A proline at the start of a helix, just past two aspartates, marks the site where an antibody Fv meets our target, a nucleotidyltransferase from Pseudomonadota. Every structure here is a model, and every verdict on binding is a prediction drawn from it, with nothing measured.

The target: MANSDRFDIAHTQYKRALDRLHEVVALDESDIIRDSLIQRFEFTYELAWKCMFYWLRDQGEQVPEMQKPILAAAFRCELIDDPKLWEEIKKQRDETSHTYNEANAVSVSAFVRRMALPEFDHFSQKLATL

The starting antibody, our first working design: VH: QVQLVQSGAEVKKPGASVKVSCKASGYTFTGYRMHWVRQAPGQGLEWMGYILPFTGTTSYHQNFKDRVTMTRDTSISTAYMELSRLRSDDTAVYYCARRFGFRKTRKGGPIWGQGTTVTVSS VL: DIVMSQSPSSLSASVGDRVTITCKSSQSLLSDWYGVSFLAWYQQKPGKSPKLLIYWASRRASGVPDRFSGSGSGTDFTLTISSLQPEDFATYYCQQSLSDYTFGQGTKLEIK

Here is the predicted structure of the unmutated complex.
Amino acid sequence: MANSDRFDIAHTQYKRALDRLHEVVALDESDIIRDSLIQRFEFTYELAWKCMFYWLRDQGEQVPEMQKPILAAAFRCELIDDPKLWEEIKKQRDETSHTYNEANAVSVSAFVRRMALPEFDHFSQKLATL
Amino acid sequence: QVQLVQSGAEVKKPGASVKVSCKASGYTFTGYRMHWVRQAPGQGLEWMGYILPFTGTTSYHQNFKDRVTMTRDTSISTAYMELSRLRSDDTAVYYCARRFGFRKTRKGGPIWGQGTTVTVSS
Amino acid sequence: DIVMSQSPSSLSASVGDRVTITCKSSQSLLSDWYGVSFLAWYQQKPGKSPKLLIYWASRRASGVPDRFSGSGSGTDFTLTISSLQPEDFATYYCQQSLSDYTFGQGTKLEIK
Repeated sequence: MANSDRFDIAHTQYKRALDRLHEVVALDESDIIRDSLIQRFEFTYELAWKCMFYWLRDQGEQVPEMQKPILAAAFRCELIDDPKLWEEIKKQRDETSHTYNEANAVSVSAFVRRMALPEFDHFSQKLATL
Repeated sequence: QVQLVQSGAEVKKPGASVKVSCKASGYTFTGYRMHWVRQAPGQGLEWMGYILPFTGTTSYHQNFKDRVTMTRDTSISTAYMELSRLRSDDTAVYYCARRFGFRKTRKGGPIWGQGTTVTVSS
Repeated sequence: DIVMSQSPSSLSASVGDRVTITCKSSQSLLSDWYGVSFLAWYQQKPGKSPKLLIYWASRRASGVPDRFSGSGSGTDFTLTISSLQPEDFATYYCQQSLSDYTFGQGTKLEIK
């Protein structure tokens, strides 16, 4: 069964965004690197749930284009297998919009390096099976 | 058919290590978390941790984090759990499991290996 | 850590009986985010791997007979077998997956 053009485009963009996030994570932490990491995390996260949205729509799922419903449907359809981690990823993404103080930026950066990045890699492998 | 096949029973002395293997077939190994759960004789089930097979990233329960190492070889779709500095109370059946197959995939839910009995005796 | 407590620890029953097993968690397993309680029920027969019966507190896994039902929300959960069959004699576990993946201590269901 063929995926839609929308999904294929989003998937290609996701892989590029994930590559760019890896580039920054590989560098030593600094204020400039941390800001770049957070921006690339935001972009990668957005493309992740867009991939979920387009694939779910291709499968005939009636899901509004809203993050919580999409993540819930993605879990039900086995696109993700750790729903509590994706809830935390969403929470950390929201923190990047809330406050731009150094303590928050350090905390988000640490979470991305330790928790979000491995999950994004895991998700990329899942997408490759679709 | 989706299947998890584990290595055979082990008998070990206190202080030794044991490494249990879990070979997956019938599904994309790198697309799902692999969990390890143990069960001591006459006791309940105890979650030990998981591994993300693609990256090798692990998450261990606090009770095991100092002694357990979970690894994998993606070329043969096999996960490994190694427990070091064995004690007599590590005697248990050790299971690998792929959690979550809610959609029409499997009768009876997630897929479990058959279990590997590890006996630690002085 | 979330502590899972099952009751009773063991239970004797006859074929055809209605049995009820309870599970209580030390904190709420309800996720407003996903609209589910992260509670599952497993069946385990001697020498066999566990088999998932119920997930999200009340959803039957594929291939599980209608006589198995789950109910409850938050901290208090119930597994019910409406008419016990010979193959239902086993040990039953609840499991939370909100924080880590901890199991209850189990309930052994034996033939009377």

Numbering runs sequentially along each chain.

Heavy-chain Arg103 lies against target Arg76, Cys77 and Glu78, while heavy-chain Phe100 has no stable contact. Is the Phe100→Lys + Arg103→Leu variant predicted to bind better, worse or the same? Worse. Leu103 keeps Cys77 and Glu78 but loses Arg76, Lys100 only grazes Glu78, and heavy-chain Tyr50 gains a hydrogen bond to target Asp82. We cannot blame either mutation alone.

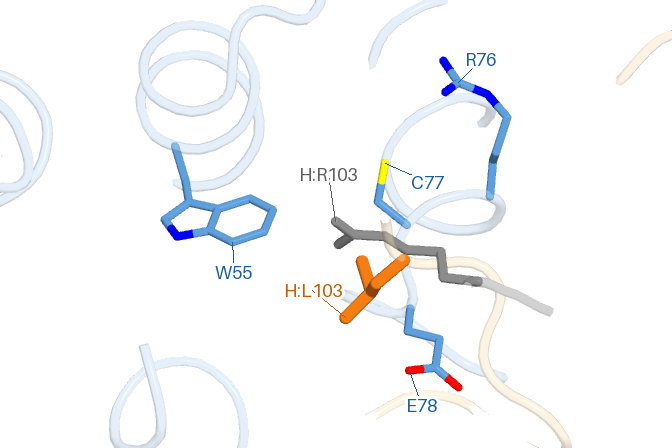
Heavy-chain Arg103→Leu, with the old side chain gray, the new one orange, and target residues including Arg76, Cys77 and Glu78 blue. The close-ups each come from a single predicted structure, whose polar contacts are dashed; the text follows the consensus of the predictions, so the two can differ.

Heavy-chain Leu52, in CDR-H2, rests on target Pro118 and His122. Would Leu52→Tyr change the predicted binding? Yes, it becomes far weaker. The model cannot place this variant reliably, so we can only infer that the larger ring has too little room.

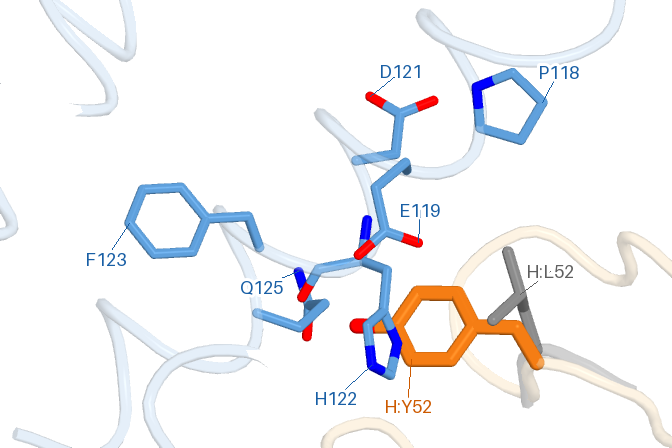
Heavy-chain Leu52→Tyr laid onto the working design's pose, near target Pro118 and His122.

Light-chain Ser99, in CDR-L3, just brushes target Lys84. Where does Ser99→Phe stand in predicted binding? Behind the working design. The ring finds no lasting partner. Heavy-chain Phe102 picks up target Asp81, but heavy-chain Arg103 stops leaning on target Glu78. A bulky hydrophobic group probably suits this spot beside a lysine poorly.

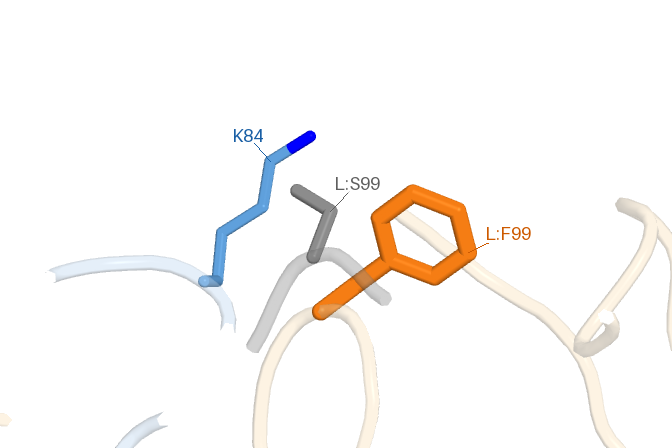
Light-chain Ser99→Phe beside target Lys84.

Light-chain Trp33, in CDR-L1, sits among target Lys68, Leu71, Glu87 and Lys90. Does Trp33→Phe raise, lower or preserve predicted binding? It raises it greatly, and this becomes the working design. Phe33 touches the same residues. Elsewhere, the heavy-chain Gly101 backbone gains a hydrogen bond to target Glu78, and heavy-chain Phe102 leaves target Phe75. The smaller ring may settle more comfortably between the leucine and the hydrocarbon stems of the charged side chains.

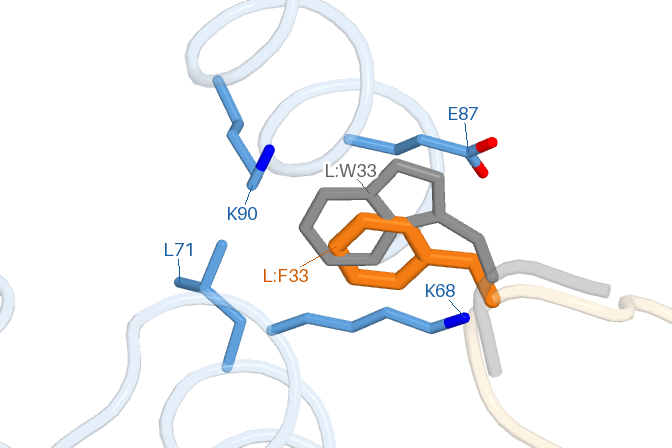
Light-chain Trp33→Phe among target Lys68, Leu71, Glu87 and Lys90.

Recall heavy-chain Leu52 on target Pro118 and His122, and add light-chain Trp56, which covers target Phe75 and Arg76. Is Leu52→Asn + Trp56→Asp expected to make a weaker binder? Yes, far weaker. The antibody takes a different pose, with Asn52 out of steady contact and Asp56 forming a salt bridge to Arg76. That charge pair apparently cannot replace the lost hydrophobic packing, though we cannot tell which mutation costs more.

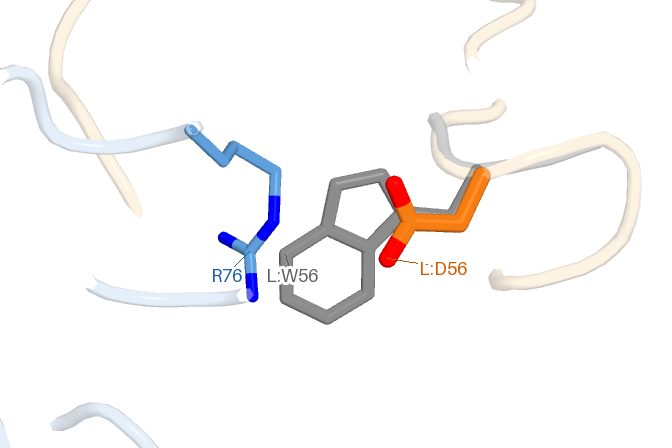
Light-chain Trp56→Asp beside target Arg76, with the old binder laid onto the new pose.

Light-chain Tyr34 touches target Ala72, Phe75 and Pro83, and hydrogen-bonds to that proline's backbone. Is Tyr34→Asn predicted to be better, worse or the same? Far worse. No dependable pose emerges, so there are no new contacts to read. Asparagine is presumably too short and polar to stand in for the ring.

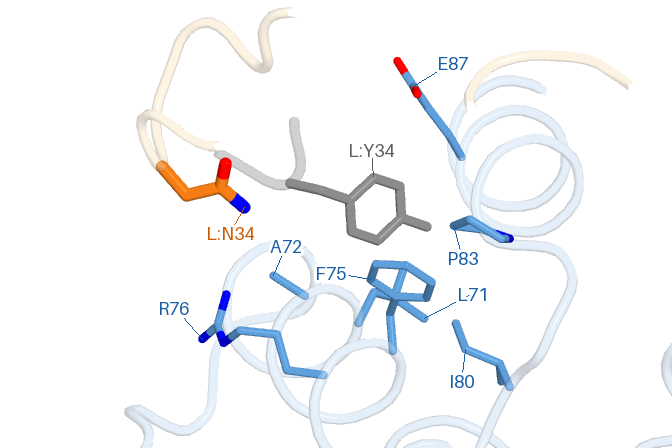
Light-chain Tyr34→Asn laid onto the working design's pose, near target Ala72, Phe75 and Pro83.

Take the same tyrosine, with the same partners. Would light-chain Tyr34→Trp bind any differently in the model? Yes, much more weakly. Trp34 keeps target Ala72, Pro83 and the backbone bond, but trades Phe75 for Leu71. In the heavy chain, Arg99 gains a salt bridge to target Glu78, Phe102 returns to target Phe75, and Gly101 loses its hydrogen bond. These contacts do not explain so large a drop; perhaps tyrosine's exact shape matters.

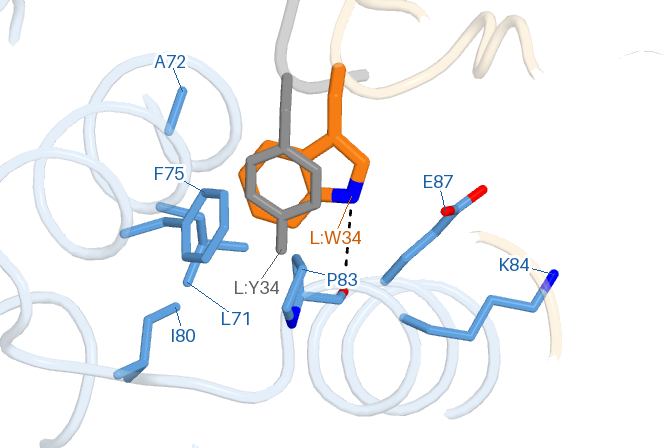
Light-chain Tyr34→Trp with target Leu71, Ala72, Phe75 and Pro83.

Heavy-chain Phe102, in CDR-H3, hydrogen-bonds through its backbone to target Glu78. Does Phe102→Lys raise, lower or preserve computed binding? It lowers it. Lys102 bonds to the backbone of target Arg76 instead, and heavy-chain Gly101 also lets go of Glu78. The lysine may draw the loop away from that glutamate.

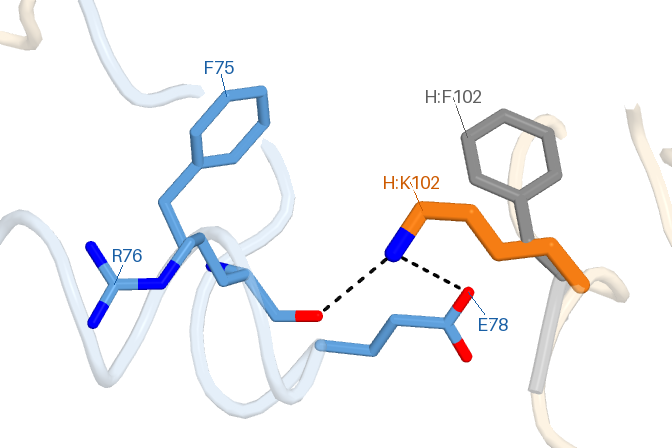
Heavy-chain Phe102→Lys near target Phe75, Arg76 and Glu78.

Heavy-chain Gly31 skims target His122 and Lys126, while light-chain Leu30 has no consistent partner. Where does Gly31→Ala + Leu30→Tyr stand in predicted binding? Ahead, so both mutations join the working design. Ala31 now rests against target Gln125, and Tyr30 makes no steady contact. The added methyl may fill a small gap, but an indirect contribution from the tyrosine is also possible.

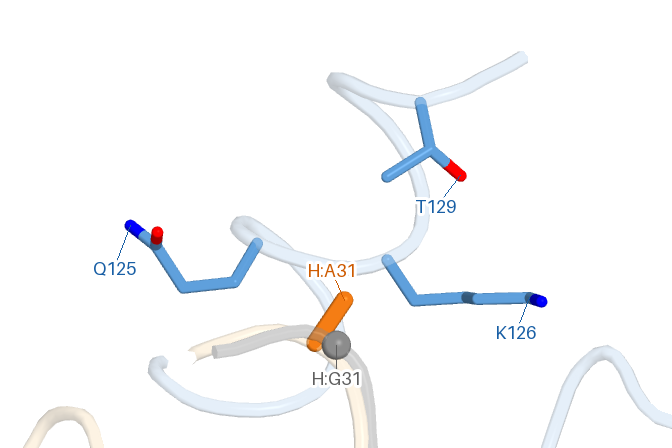
Heavy-chain Gly31→Ala beside target Gln125, Lys126 and Thr129.

Light-chain Ser37, in CDR-L1, has no stable contact with the target. Does Ser37→Ile make a weaker binder in the model? No, a stronger one, and we carry it forward. Ile37 also stays clear, but light-chain Val36 now meets target Arg76, and the light-chain Tyr34 backbone hydrogen-bonds to that arginine. The branched side chain probably helps the loop position its neighbors.

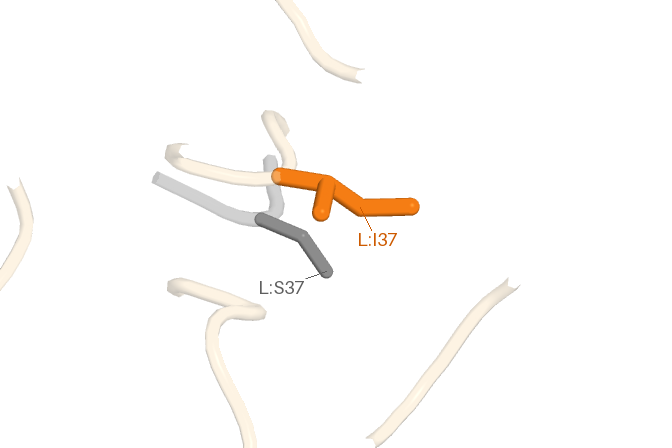
Light-chain Ser37→Ile, with no target residue close enough to draw.

Heavy-chain Thr55, in CDR-H2, leans on target Asp121. Is Thr55→Val predicted to be better, worse or the same? About the same, so threonine stays. Valine keeps Asp121 and also reaches target Pro118. The side chains are similar in shape, which suggests that the hydroxyl matters little.

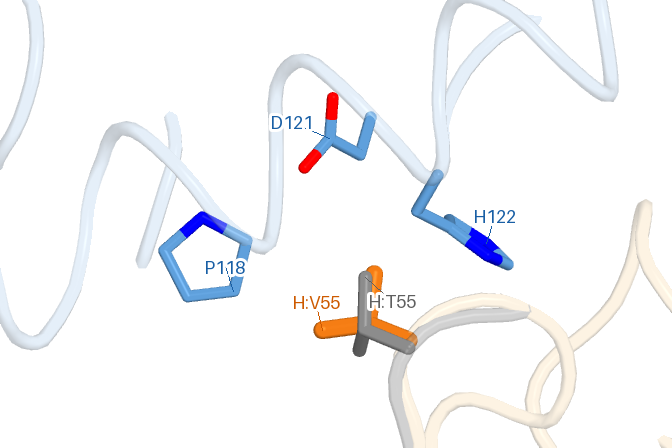
Heavy-chain Thr55→Val near target Pro118, Asp121 and His122.

Light-chain Tyr34 now touches target Leu71, Ala72, Phe75 and Pro83, with hydrogen bonds to Arg76 and Pro83, and light-chain Val36 lies on Arg76. Would Tyr34→Val + Val36→Trp alter predicted binding? Yes, it falls sharply. Val34 retains only Ala72 and Phe75, while Trp36 covers Phe75 and Arg76. Light-chain Asp32 gains a backbone hydrogen bond to target Lys68 but approaches the like charge of Glu87, and heavy-chain Tyr50 loses its bond to target Asp82. Removing the tyrosine is the likely cause, given the earlier variants, although Trp36 may contribute.

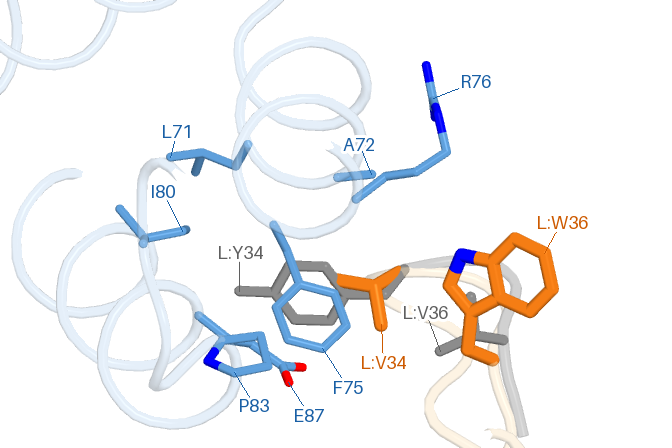
Light-chain Tyr34→Val + Val36→Trp with target Ala72, Phe75, Arg76 and Pro83.

Heavy-chain Arg103 currently bonds to the backbone of target Arg76 and holds Glu78 by a salt bridge and a backbone hydrogen bond. Does Arg103→Ser raise, lower or preserve predicted binding? It roughly preserves it, and we keep the working design. Serine scarcely reaches Glu78, and heavy-chain Phe102 leaves target Asp81. However, the heavy-chain Lys104 backbone now bonds to Glu78, which may compensate.

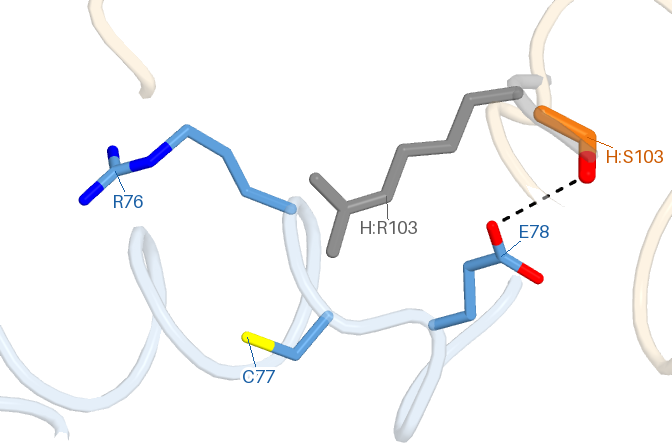
Heavy-chain Arg103→Ser beside target Arg76, Cys77 and Glu78.

Consider that arginine again, on target Arg76 and Glu78, along with light-chain Ser99, now hydrogen-bonded to target Lys84. Where does Arg103→Lys + Ser99→Asp stand in predicted binding? About level, so neither mutation is kept. Lys103 only grazes Glu78, while Asp99 forms a salt bridge with Lys84. Both changes may be neutral, or they may cancel.

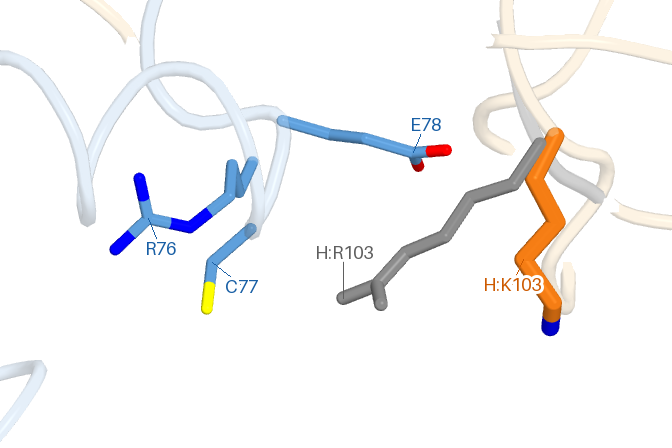
Heavy-chain Arg103→Lys beside target Arg76, Cys77 and Glu78.

The best design in the series carries heavy-chain Gly31→Ala and light-chain Leu30→Tyr + Trp33→Phe + Ser37→Ile. Its interface is modeled with confidence, and it is predicted to bind far better than the start.

Its sequence: VH: QVQLVQSGAEVKKPGASVKVSCKASGYTFTAYRMHWVRQAPGQGLEWMGYILPFTGTTSYHQNFKDRVTMTRDTSISTAYMELSRLRSDDTAVYYCARRFGFRKTRKGGPIWGQGTTVTVSS VL: DIVMSQSPSSLSASVGDRVTITCKSSQSLYSDFYGVIFLAWYQQKPGKSPKLLIYWASRRASGVPDRFSGSGSGTDFTLTISSLQPEDFATYYCQQSLSDYTFGQGTKLEIK

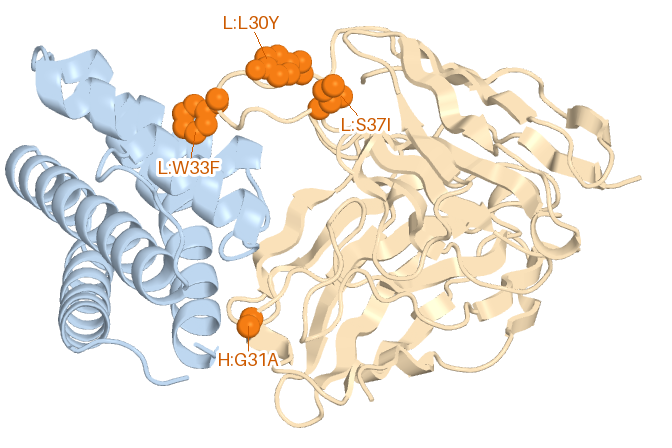
The final complex, with the target pale blue, the binder pale orange and side chains that differ from the start as orange spheres.

So what does this target want? In the light chain, the predictions favor rings of the right size: phenylalanine over tryptophan at 33, and tyrosine at 34, against target Phe75 and Pro83. They also favor Ile37, apparently as loop support. Heavy-chain Ala31 with light-chain Tyr30 is supported only as a pair, and light-chain Trp56 only alongside heavy-chain Leu52, which sits on target Pro118 and His122.

Heavy-chain Arg33 forms modeled salt bridges with target Asp81, Asp82 and Glu119, though no variant tests it. There is latitude for valine at heavy-chain 55 and serine at heavy-chain 103. The predictions discourage replacing light-chain Tyr34, putting an aromatic ring at heavy-chain 52 or light-chain 99, and exchanging heavy-chain Phe102 for lysine.